The binder covered a largely helical surface of coatomer subunit zeta from Dendrobium, running along the target's C-terminal helix and across to a neighboring helix that carried both leucines and acidic residues. The starting design, a 75-residue minibinder, met this surface with two helices of its own.

Target sequence: MEPYPSVKNILLLDSEGKRVAVKYYADDWPTQAAKLAFEKSVFTKTQKTNARTEAEIAMFDGYIVVYKFIQDLHFFVTGGDNENELILATVLQGFFDAVGLILRNNVDKRTALENLDLILLCLDEIIDGGIILETEASVIAGKTTSDSLDGMSSLSEQTISQALATAREHLARSLLK

Starting binder: SAEDRAMLEEVREALEVAREAIERFAGHLSPKTRRKFERRLRLLEEAYQPRVEQVEQEEREEEEEEGGGGSSRRR

Computed backbone of the complex, before any changes:
């Protein structure tokens, strides 16, 4: 048993259960097939729930999953069944609200994929190796945007920024399929 | 599919172009700016690898459905 709270995964799935952004922190899912199976199971068990006004909790297969939906996005935070669900809910709320701040309240699949690198940075400001670093949404969003590439104006910086933007755009296109 | 593989090859090439640009211009970047670019590259690479594995898994499943009786594995 771990001496402090830990998160096993955080998932952002679309309304069809397909990945937008996922992070796994525990050894429970050693293969890509196991991860995809868990994602399908979570989506199937939760998709008909009205999780749009308040977050909901699902408990199955030794896991606690807290989740919330907005537009075509489904947000999930998973812990073990001995974890405090209020702590998991706090992580979920922090992530949910931080994404809202980062995407300027245009929280949908297309906007998230257009900003995929910021969504991934946001997750890293919240969790490191399953350990909770920060849950206050304004702090999370501030740290995420302070790593922004905005204001990089030299030719060298613009060349690198464009190369990264190109890679992000191709990756987003692959995920939008 | 061939389309999926072509899309992933475009991602792979773009990631390599970004890595090469960071290395080429390293002497023109402050250490802080270089770390920001490297972090963004790593995040995109980490998202890319699971997508490759997903496409490979889907192709294995398609082969099992379409070629189950005609596998070319030689004995």
């Amino acid at each position: 048993m771990e001496p402090y709270p830990s998160v096993k995964n955080i998932l952002l799935l679309d309304s069809e259960g397909k990945r937008v952004a996922v992070k796994y922190y525990a050894d429970d899912w050693p293969t890509q097939a196991a991860k995809l199976a868990f994602e399908k199971s979570v989506f199937t068990k939760t998709q008909k729930t009205n999780a749009r006004t308040e977050a909901e909790i699902a408990m199955f297969d030794g896991y606690i999953v807290v989740y919330k939906f907005i537009q075509d996005l489904h947000f999930f935070v998973t812990g073990g069944d001995n974890e405090n669900e209020l702590i998991l809910a706090t992580v979920l709320q922090g992530f949910f609200d931080a994404v809202g701040l980062i995407l300027r309240n245009n929280v949908d699949k297309r906007t998230a994929l257009e900003n995929l690198d910021l969504i991934l940075l946001c997750l890293d400001e919240i969790i490191d190796g399953g350990i909770i670093l920060e849950t206050e949404a304004s702090v999370i969003a501030g740290k995420t945007t302070s790593d922004s590439l905005d204001g990089m104006s030299s030719l060298s910086e613009q060349t690198i920024s464009q190369a990264l933007a190109t890679a992000r755009e191709h990756l987003a296109r692959s995920l939008l399929k | 599919s061939a389309e999926d593989r072509a899309m992933l090859e475009e991602v792979r090439e773009a990631l390599e172009v970004a890595r090469e640009a960071i290395e080429r211009f390293a002497g023109h970047l402050s250490p802080k700016t270089r770390r920001k670019f490297e972090r963004r590259l790593r995040l995109l690479e980490e998202a890319y690898q699971p997508r490759v594995e997903q496409v490979e898994q889907e192709e294995r499943e398609e082969e099992e459905e379409e070629g189950g009786g005609g596998s070319s594995r030689r004995r």

Every structure here was modelled, and each gain, loss or tie in binding was a prediction, not a measurement. Each candidate was compared with its parent, the best design up to that point.

## Candidate 1: position 11

Changing Val11 to Met, in the binder's first helix, was computed to be strongly unfavorable. Valine had packed against target His170 and Leu171. The candidate gave no reliable bound structure, so there were no new contacts to explain the loss, and the starting design remained the parent.

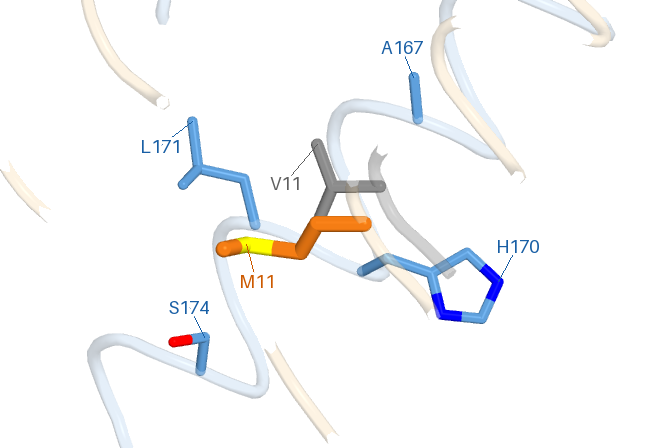
Binder Val11 to Met beside target Ala167, His170, Leu171 and Ser174, with the old side chain gray, the new one orange and target residues blue. Each close-up shows one of several predicted models, with close polar atoms joined by dashes; the text follows the consensus of the predictions, so the two can differ.

## Candidate 2: positions 33, 36 and 43

Thr33 to Ile, Lys36 to Ser and Leu43 to Ile, all in the second helix, were together computed to be unfavorable. Ile33 kept threonine's contact with target Glu157 but not with Met152. Lys36 had hydrogen-bonded to the backbone of target Ser146 and lain against Asp147 and Met152, whereas the short serine only grazed Asp147. Ile43 met target Leu120 and Leu121 as leucine had. A looser hold on the target's loop may have been the cost, and the changes were dropped.

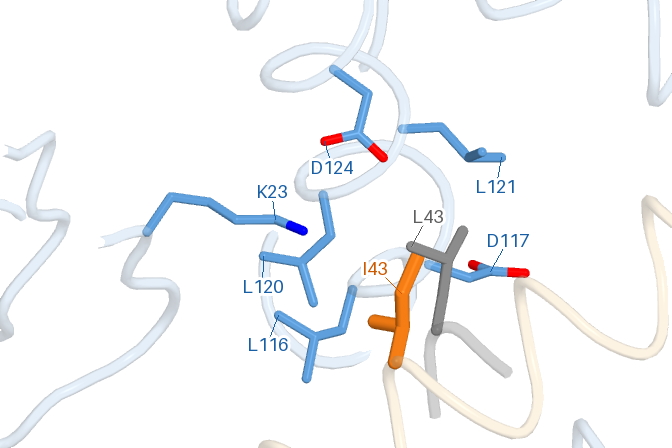
Binder Leu43 to Ile, with target Leu120, Leu121 and Asp124.

## Candidate 3: positions 7, 11 and 25

The combination of Met7 to His, Val11 to Met and Phe25 to Asn was computed to be favorable, and it became the parent. Along the first helix, His7 packed against target Arg173 and Ser174 in place of Arg173 and Lys177, while Met11 settled on Ala167 and Leu171. Phe25 had covered target Ser156, Thr159 and Ile160; asparagine touched only Ser156 but hydrogen-bonded to it, a suitable pairing of polar groups. Since Met11 alone had fared badly, its effect apparently depended on the accompanying changes.

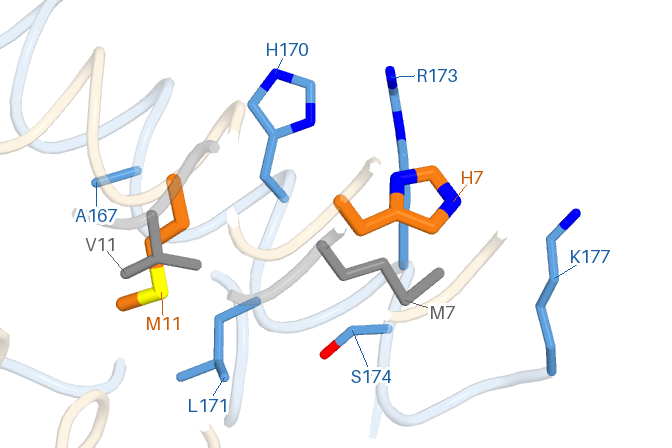
Binder Met7 to His and Val11 to Met, with target Ala167, Leu171, Arg173, Ser174 and Lys177.

## Candidate 4: position 39

Arg39 to Phe was computed to be highly unfavorable and was discarded. In the parent, this second-helix arginine lay across target Leu121 and formed salt bridges with Asp124 and Glu125. No trustworthy pose emerged for phenylalanine, but an uncharged ring would be expected to serve those carboxylates poorly.

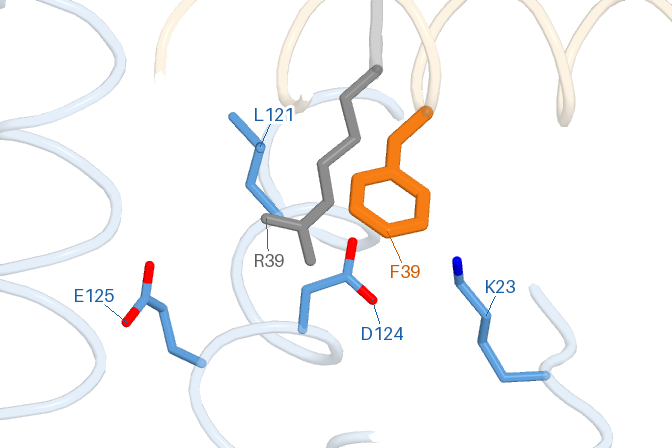
Binder Arg39 to Phe, with target Leu121, Asp124 and Glu125.

## Candidate 5: positions 39, 44 and 51

Arg39 to Lys, Leu44 to Met and Arg51 to Lys were jointly computed to be very unfavorable. Lys39 kept the salt bridge to target Asp124 but not to Glu125. Met44 retained target Asp117 and Arg168 while losing leucine's packing on Leu116 and Leu164. Lys51 still touched target Leu175, without arginine's hydrogen bond to the Ser174 backbone. These conservative changes each gave up something, suggesting that charge and hydrophobicity alone were not enough, and none was kept.

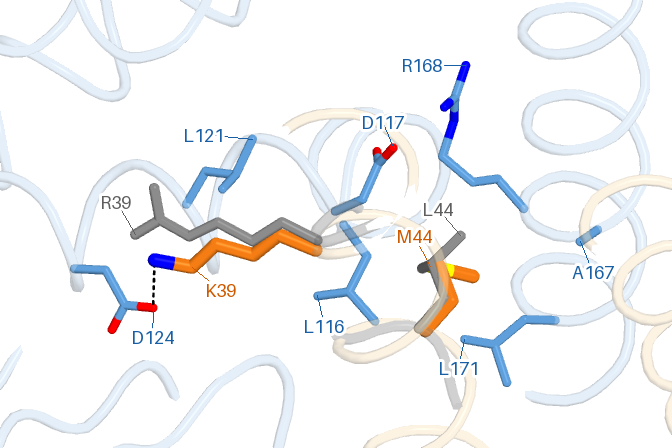
Binder Leu44 to Met and Arg39 to Lys, with target Leu116, Asp117, Leu121, Asp124 and Arg168.

## Candidate 6: position 3

For Glu3 to Leu, the computed effect was about neutral. Neither side chain, near the start of the first helix, made lasting contact with the target, which probably explained the indifference. The parent kept its glutamate.

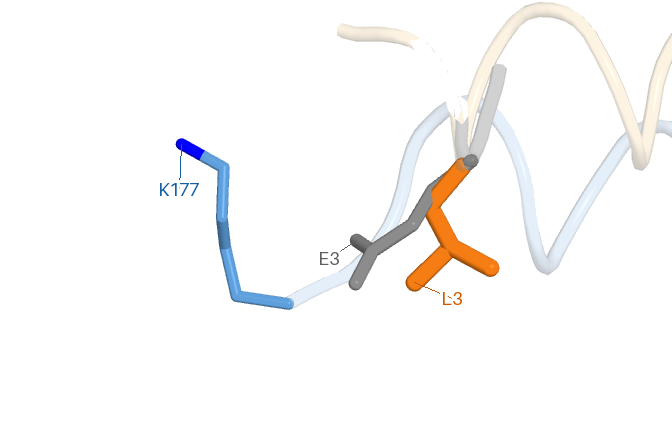
Binder Glu3 to Leu, with target Lys177.

## Candidate 7: positions 22, 39 and 43

Taken together, Ile22 to Tyr, Arg39 to Ile and Leu43 to Ala were computed to be markedly unfavorable. Tyr22 rested on target Ile160 as isoleucine had. Ile39 preserved packing on target Leu121 but could form no salt bridges, and Ala43 reached Leu120 but no longer Leu121. The loss of both charge pairing and nonpolar cover on this target helix was a plausible cause. The parent stood.

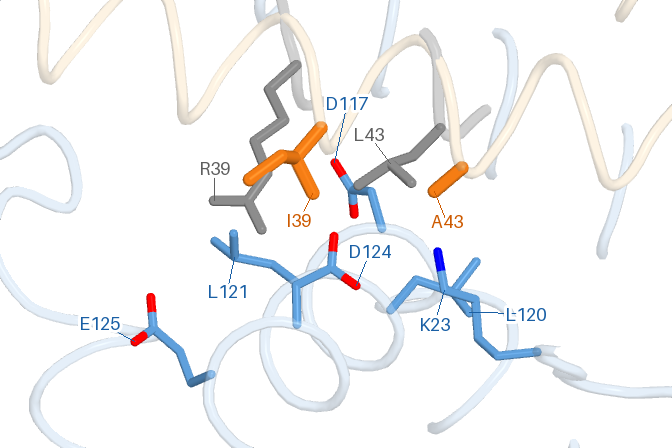
Binder Leu43 to Ala and Arg39 to Ile, with target Leu120, Leu121, Asp124 and Glu125.

## Candidate 8: positions 14, 47 and 51

A candidate carrying Ala14 to Thr, Ala47 to Trp and Arg51 to His was computed to be strongly unfavorable. Thr14 shifted from target Thr166 and Ala167 to Ala167 and His170, and binder Met11 and Leu15 both lost Ala167. Where Ala47 had hardly reached the target, tryptophan packed against Leu116, Leu171 and Leu175 and hydrogen-bonded to the Val20 backbone. His51 lost arginine's hold on target Ser174 and Leu175. Whatever tryptophan added seemed to be outweighed, and the set was rejected.

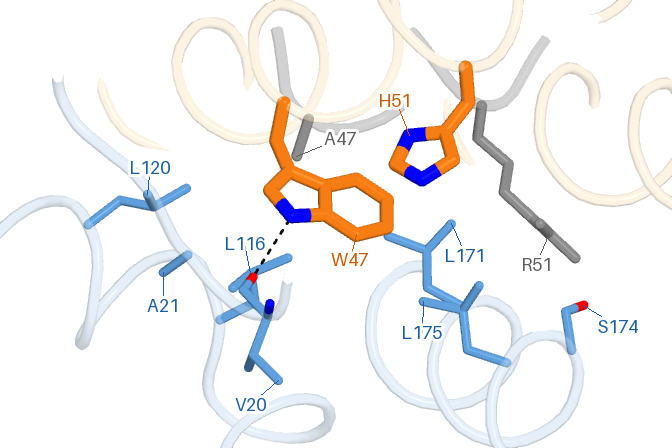
Binder Ala47 to Trp and Arg51 to His, with target Val20, Leu116, Leu171, Ser174 and Leu175.

## Candidate 9: position 14

On its own, Ala14 to Met was computed to be very unfavorable, so alanine stayed. Methionine kept the contacts with target Thr166 and Ala167 and added Ala163, which binder Ala18 lost. The contacts gave little explanation for so large a drop. One inference, also consistent with Thr14, was that the helices approached too closely here to suit a larger side chain.

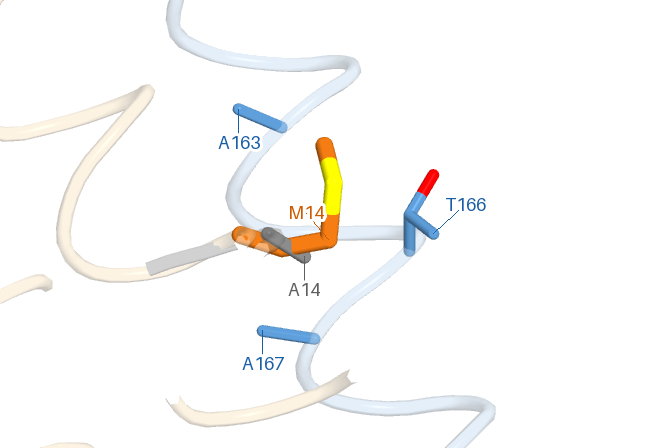
Binder Ala14 to Met, with target Ala163, Thr166 and Ala167.

## Candidate 10: positions 7, 11 and 65

His7 to Lys, Met11 to Val and Glu65 to Ala were computed to be unfavorable as a group and were not carried forward. Lys7 touched target Ser174 but lost Arg173, whose positive charge might have repelled it. Val11 returned to target His170 and Leu171, giving up Ala167. Position 65 made no stable contact in either form, so the first-helix changes were the likelier cause.

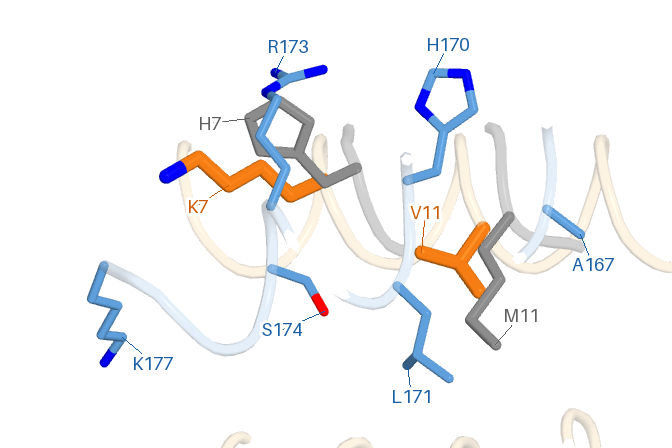
Binder Met11 to Val and His7 to Lys, with target Ala167, His170, Leu171, Arg173 and Ser174.

## Candidate 11: position 43

Leu43 to Tyr was computed to be favorable. Leucine had packed against target Leu120 and Leu121; tyrosine lay against Leu120 and Asp124 and hydrogen-bonded to Lys23 and Asp124. A ring tipped with a hydroxyl plausibly suited this border between nonpolar and charged surface. This candidate became the parent.

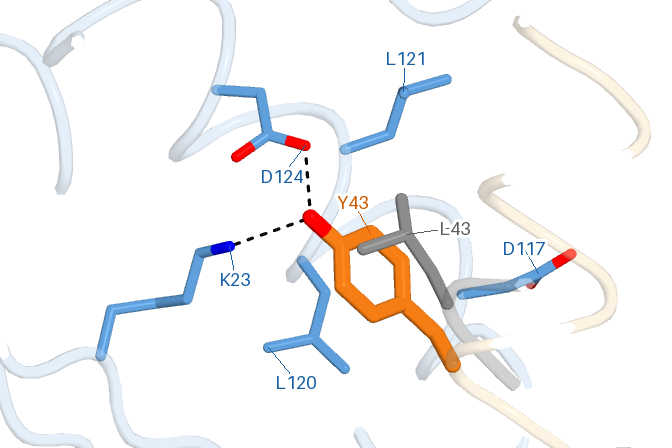
Binder Leu43 to Tyr, with target Lys23, Leu120, Leu121 and Asp124.

## Candidate 12: positions 28, 39 and 44

With His28 to Phe, Arg39 to Ser and Leu44 to Ala, the result was computed to be highly unfavorable. Position 28 stayed clear of the target. Ser39 offered target Asp124 a hydrogen bond in place of a salt bridge and lost Leu121. Ala44 gave up leucine's contacts with target Asp117, Leu164 and Arg168, and binder Tyr43 lost its bond to Lys23. Shortening these central side chains probably left the second helix poorly anchored, and the parent was retained.

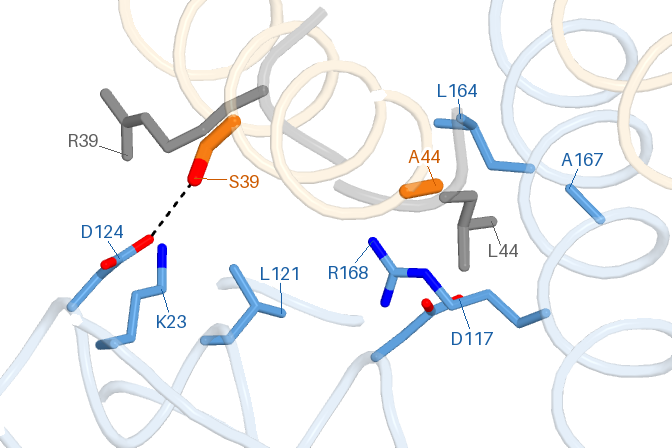
Binder Leu44 to Ala and Arg39 to Ser, with target Asp117, Leu121, Asp124, Leu164 and Arg168.

## Candidate 13: positions 10, 43 and 50

Glu10 to Met, Tyr43 to Leu and Pro50 to Asp were together computed to be favorable, giving a new parent. Met10 packed on target His170 as glutamate had. Leu43 exchanged tyrosine's hydrogen bonds for renewed packing on target Leu121, alongside Leu120. Asp50 brushed target Arg19 and Gln32, where proline had made no steady contact. Elsewhere, binder Asp4 and Lys36 gained hydrogen bonds to target Ser174 and the Ser146 backbone, respectively. Removing a proline may have steadied the second helix, but no single change could be credited, nor was leucine shown to surpass tyrosine.

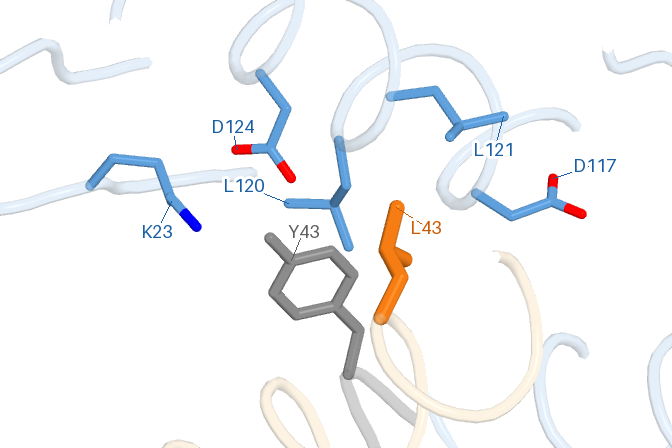
Binder Tyr43 to Leu, with target Lys23, Leu120, Leu121 and Asp124.

## Candidate 14: position 11

Met11 to Lys was computed to be strongly unfavorable and was set aside. Lysine kept target Leu171, traded Ala167 for His170 and hydrogen-bonded to Ser174. Meanwhile binder Asp4 lost its bond to Ser174, and His7 lost its bond and packing with His170. The charged side chain seemed to compete with its neighbors for their partners.

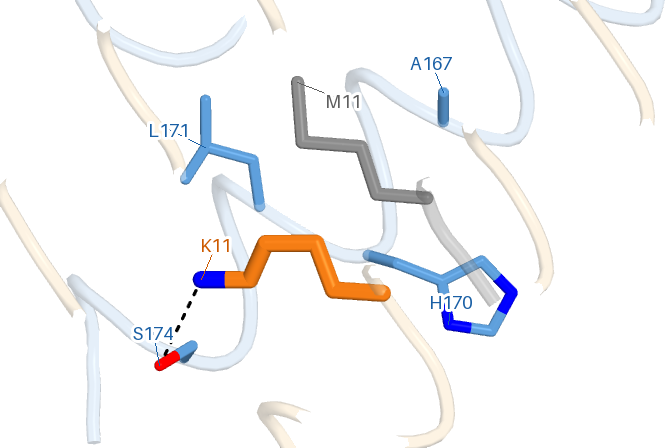
Binder Met11 to Lys, with target Ala167, His170, Leu171 and Ser174.

## Candidate 15: position 35

Arg35 to Phe was computed to be roughly neutral. Arginine had formed a salt bridge with target Asp147, and phenylalanine made no persistent contact. That bridge apparently mattered little, perhaps because binder Lys36, Arg39 and Arg40 also engaged Asp147. The parent was unchanged.

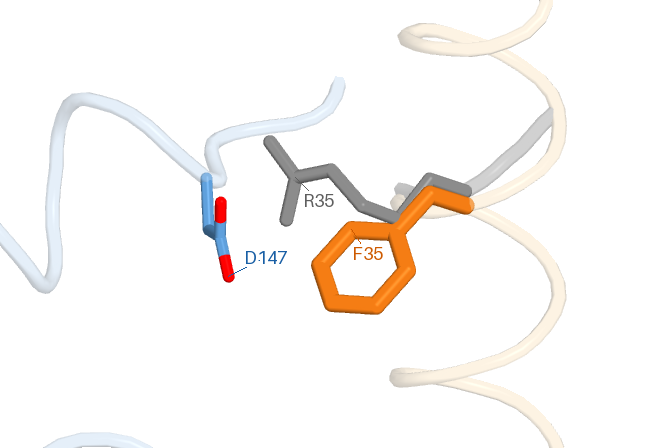
Binder Arg35 to Phe, with target Asp147.

## Candidate 16: position 11

Replacement of Met11 with His was computed to be very unfavorable, and methionine was kept. Histidine preserved packing on target Ala167 and Leu171 and added His170. As with lysine, however, binder Asp4 lost its bond to Ser174 and His7 lost its hold on His170. A polar residue here appeared to unsettle the neighboring contacts.

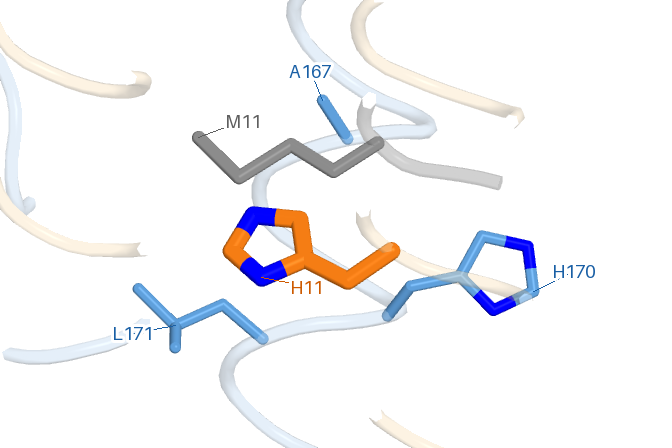
Binder Met11 to His, with target Ala167, His170 and Leu171.

## The final design

Candidate 13 was the best overall, computed to be far more favorable than the start, with a confidently modelled interface. It carried Met7 to His, Glu10 to Met, Val11 to Met, Phe25 to Asn and Pro50 to Asp.

Final binder: SAEDRAHLEMMREALEVAREAIERNAGHLSPKTRRKFERRLRLLEEAYQDRVEQVEQEEREEEEEEGGGGSSRRR

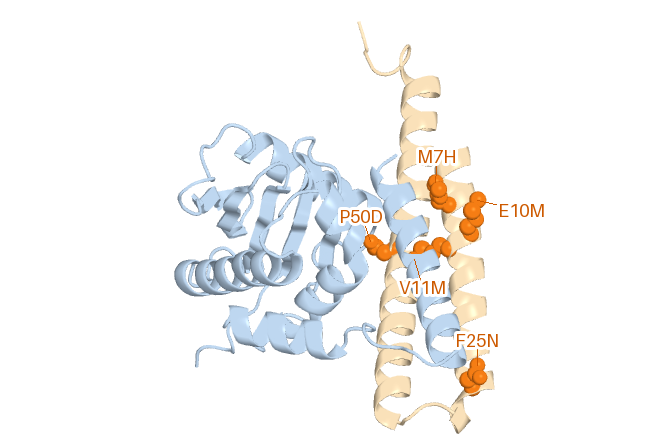
The whole final complex, with the target pale blue, the binder pale orange and the side chains that differ from the start as orange spheres.

Along the target's C-terminal helix, the predictions favored a small binder residue at 14, facing Thr166 and Ala167, and a nonpolar one at 11, facing Leu171. Methionine served there only in designs that also had His7 and Asn25, which hydrogen-bonded to target His170 and Ser156, respectively, in the final model.

On the binder's second helix, they favored Arg39 beside the target's acidic residues and leucine or tyrosine at 43 over target Leu120. Lys36, Leu44 and Arg51 also seemed worth keeping, though they were changed only in groups. Phe37 and Arg40 made broad contacts but were never varied, while positions 3 and 35 tolerated the changes tried.

The predictions argued against bulk at binder position 14, lysine or histidine at 11, replacing Arg39, and trimming the nonpolar side chains at 43 and 44.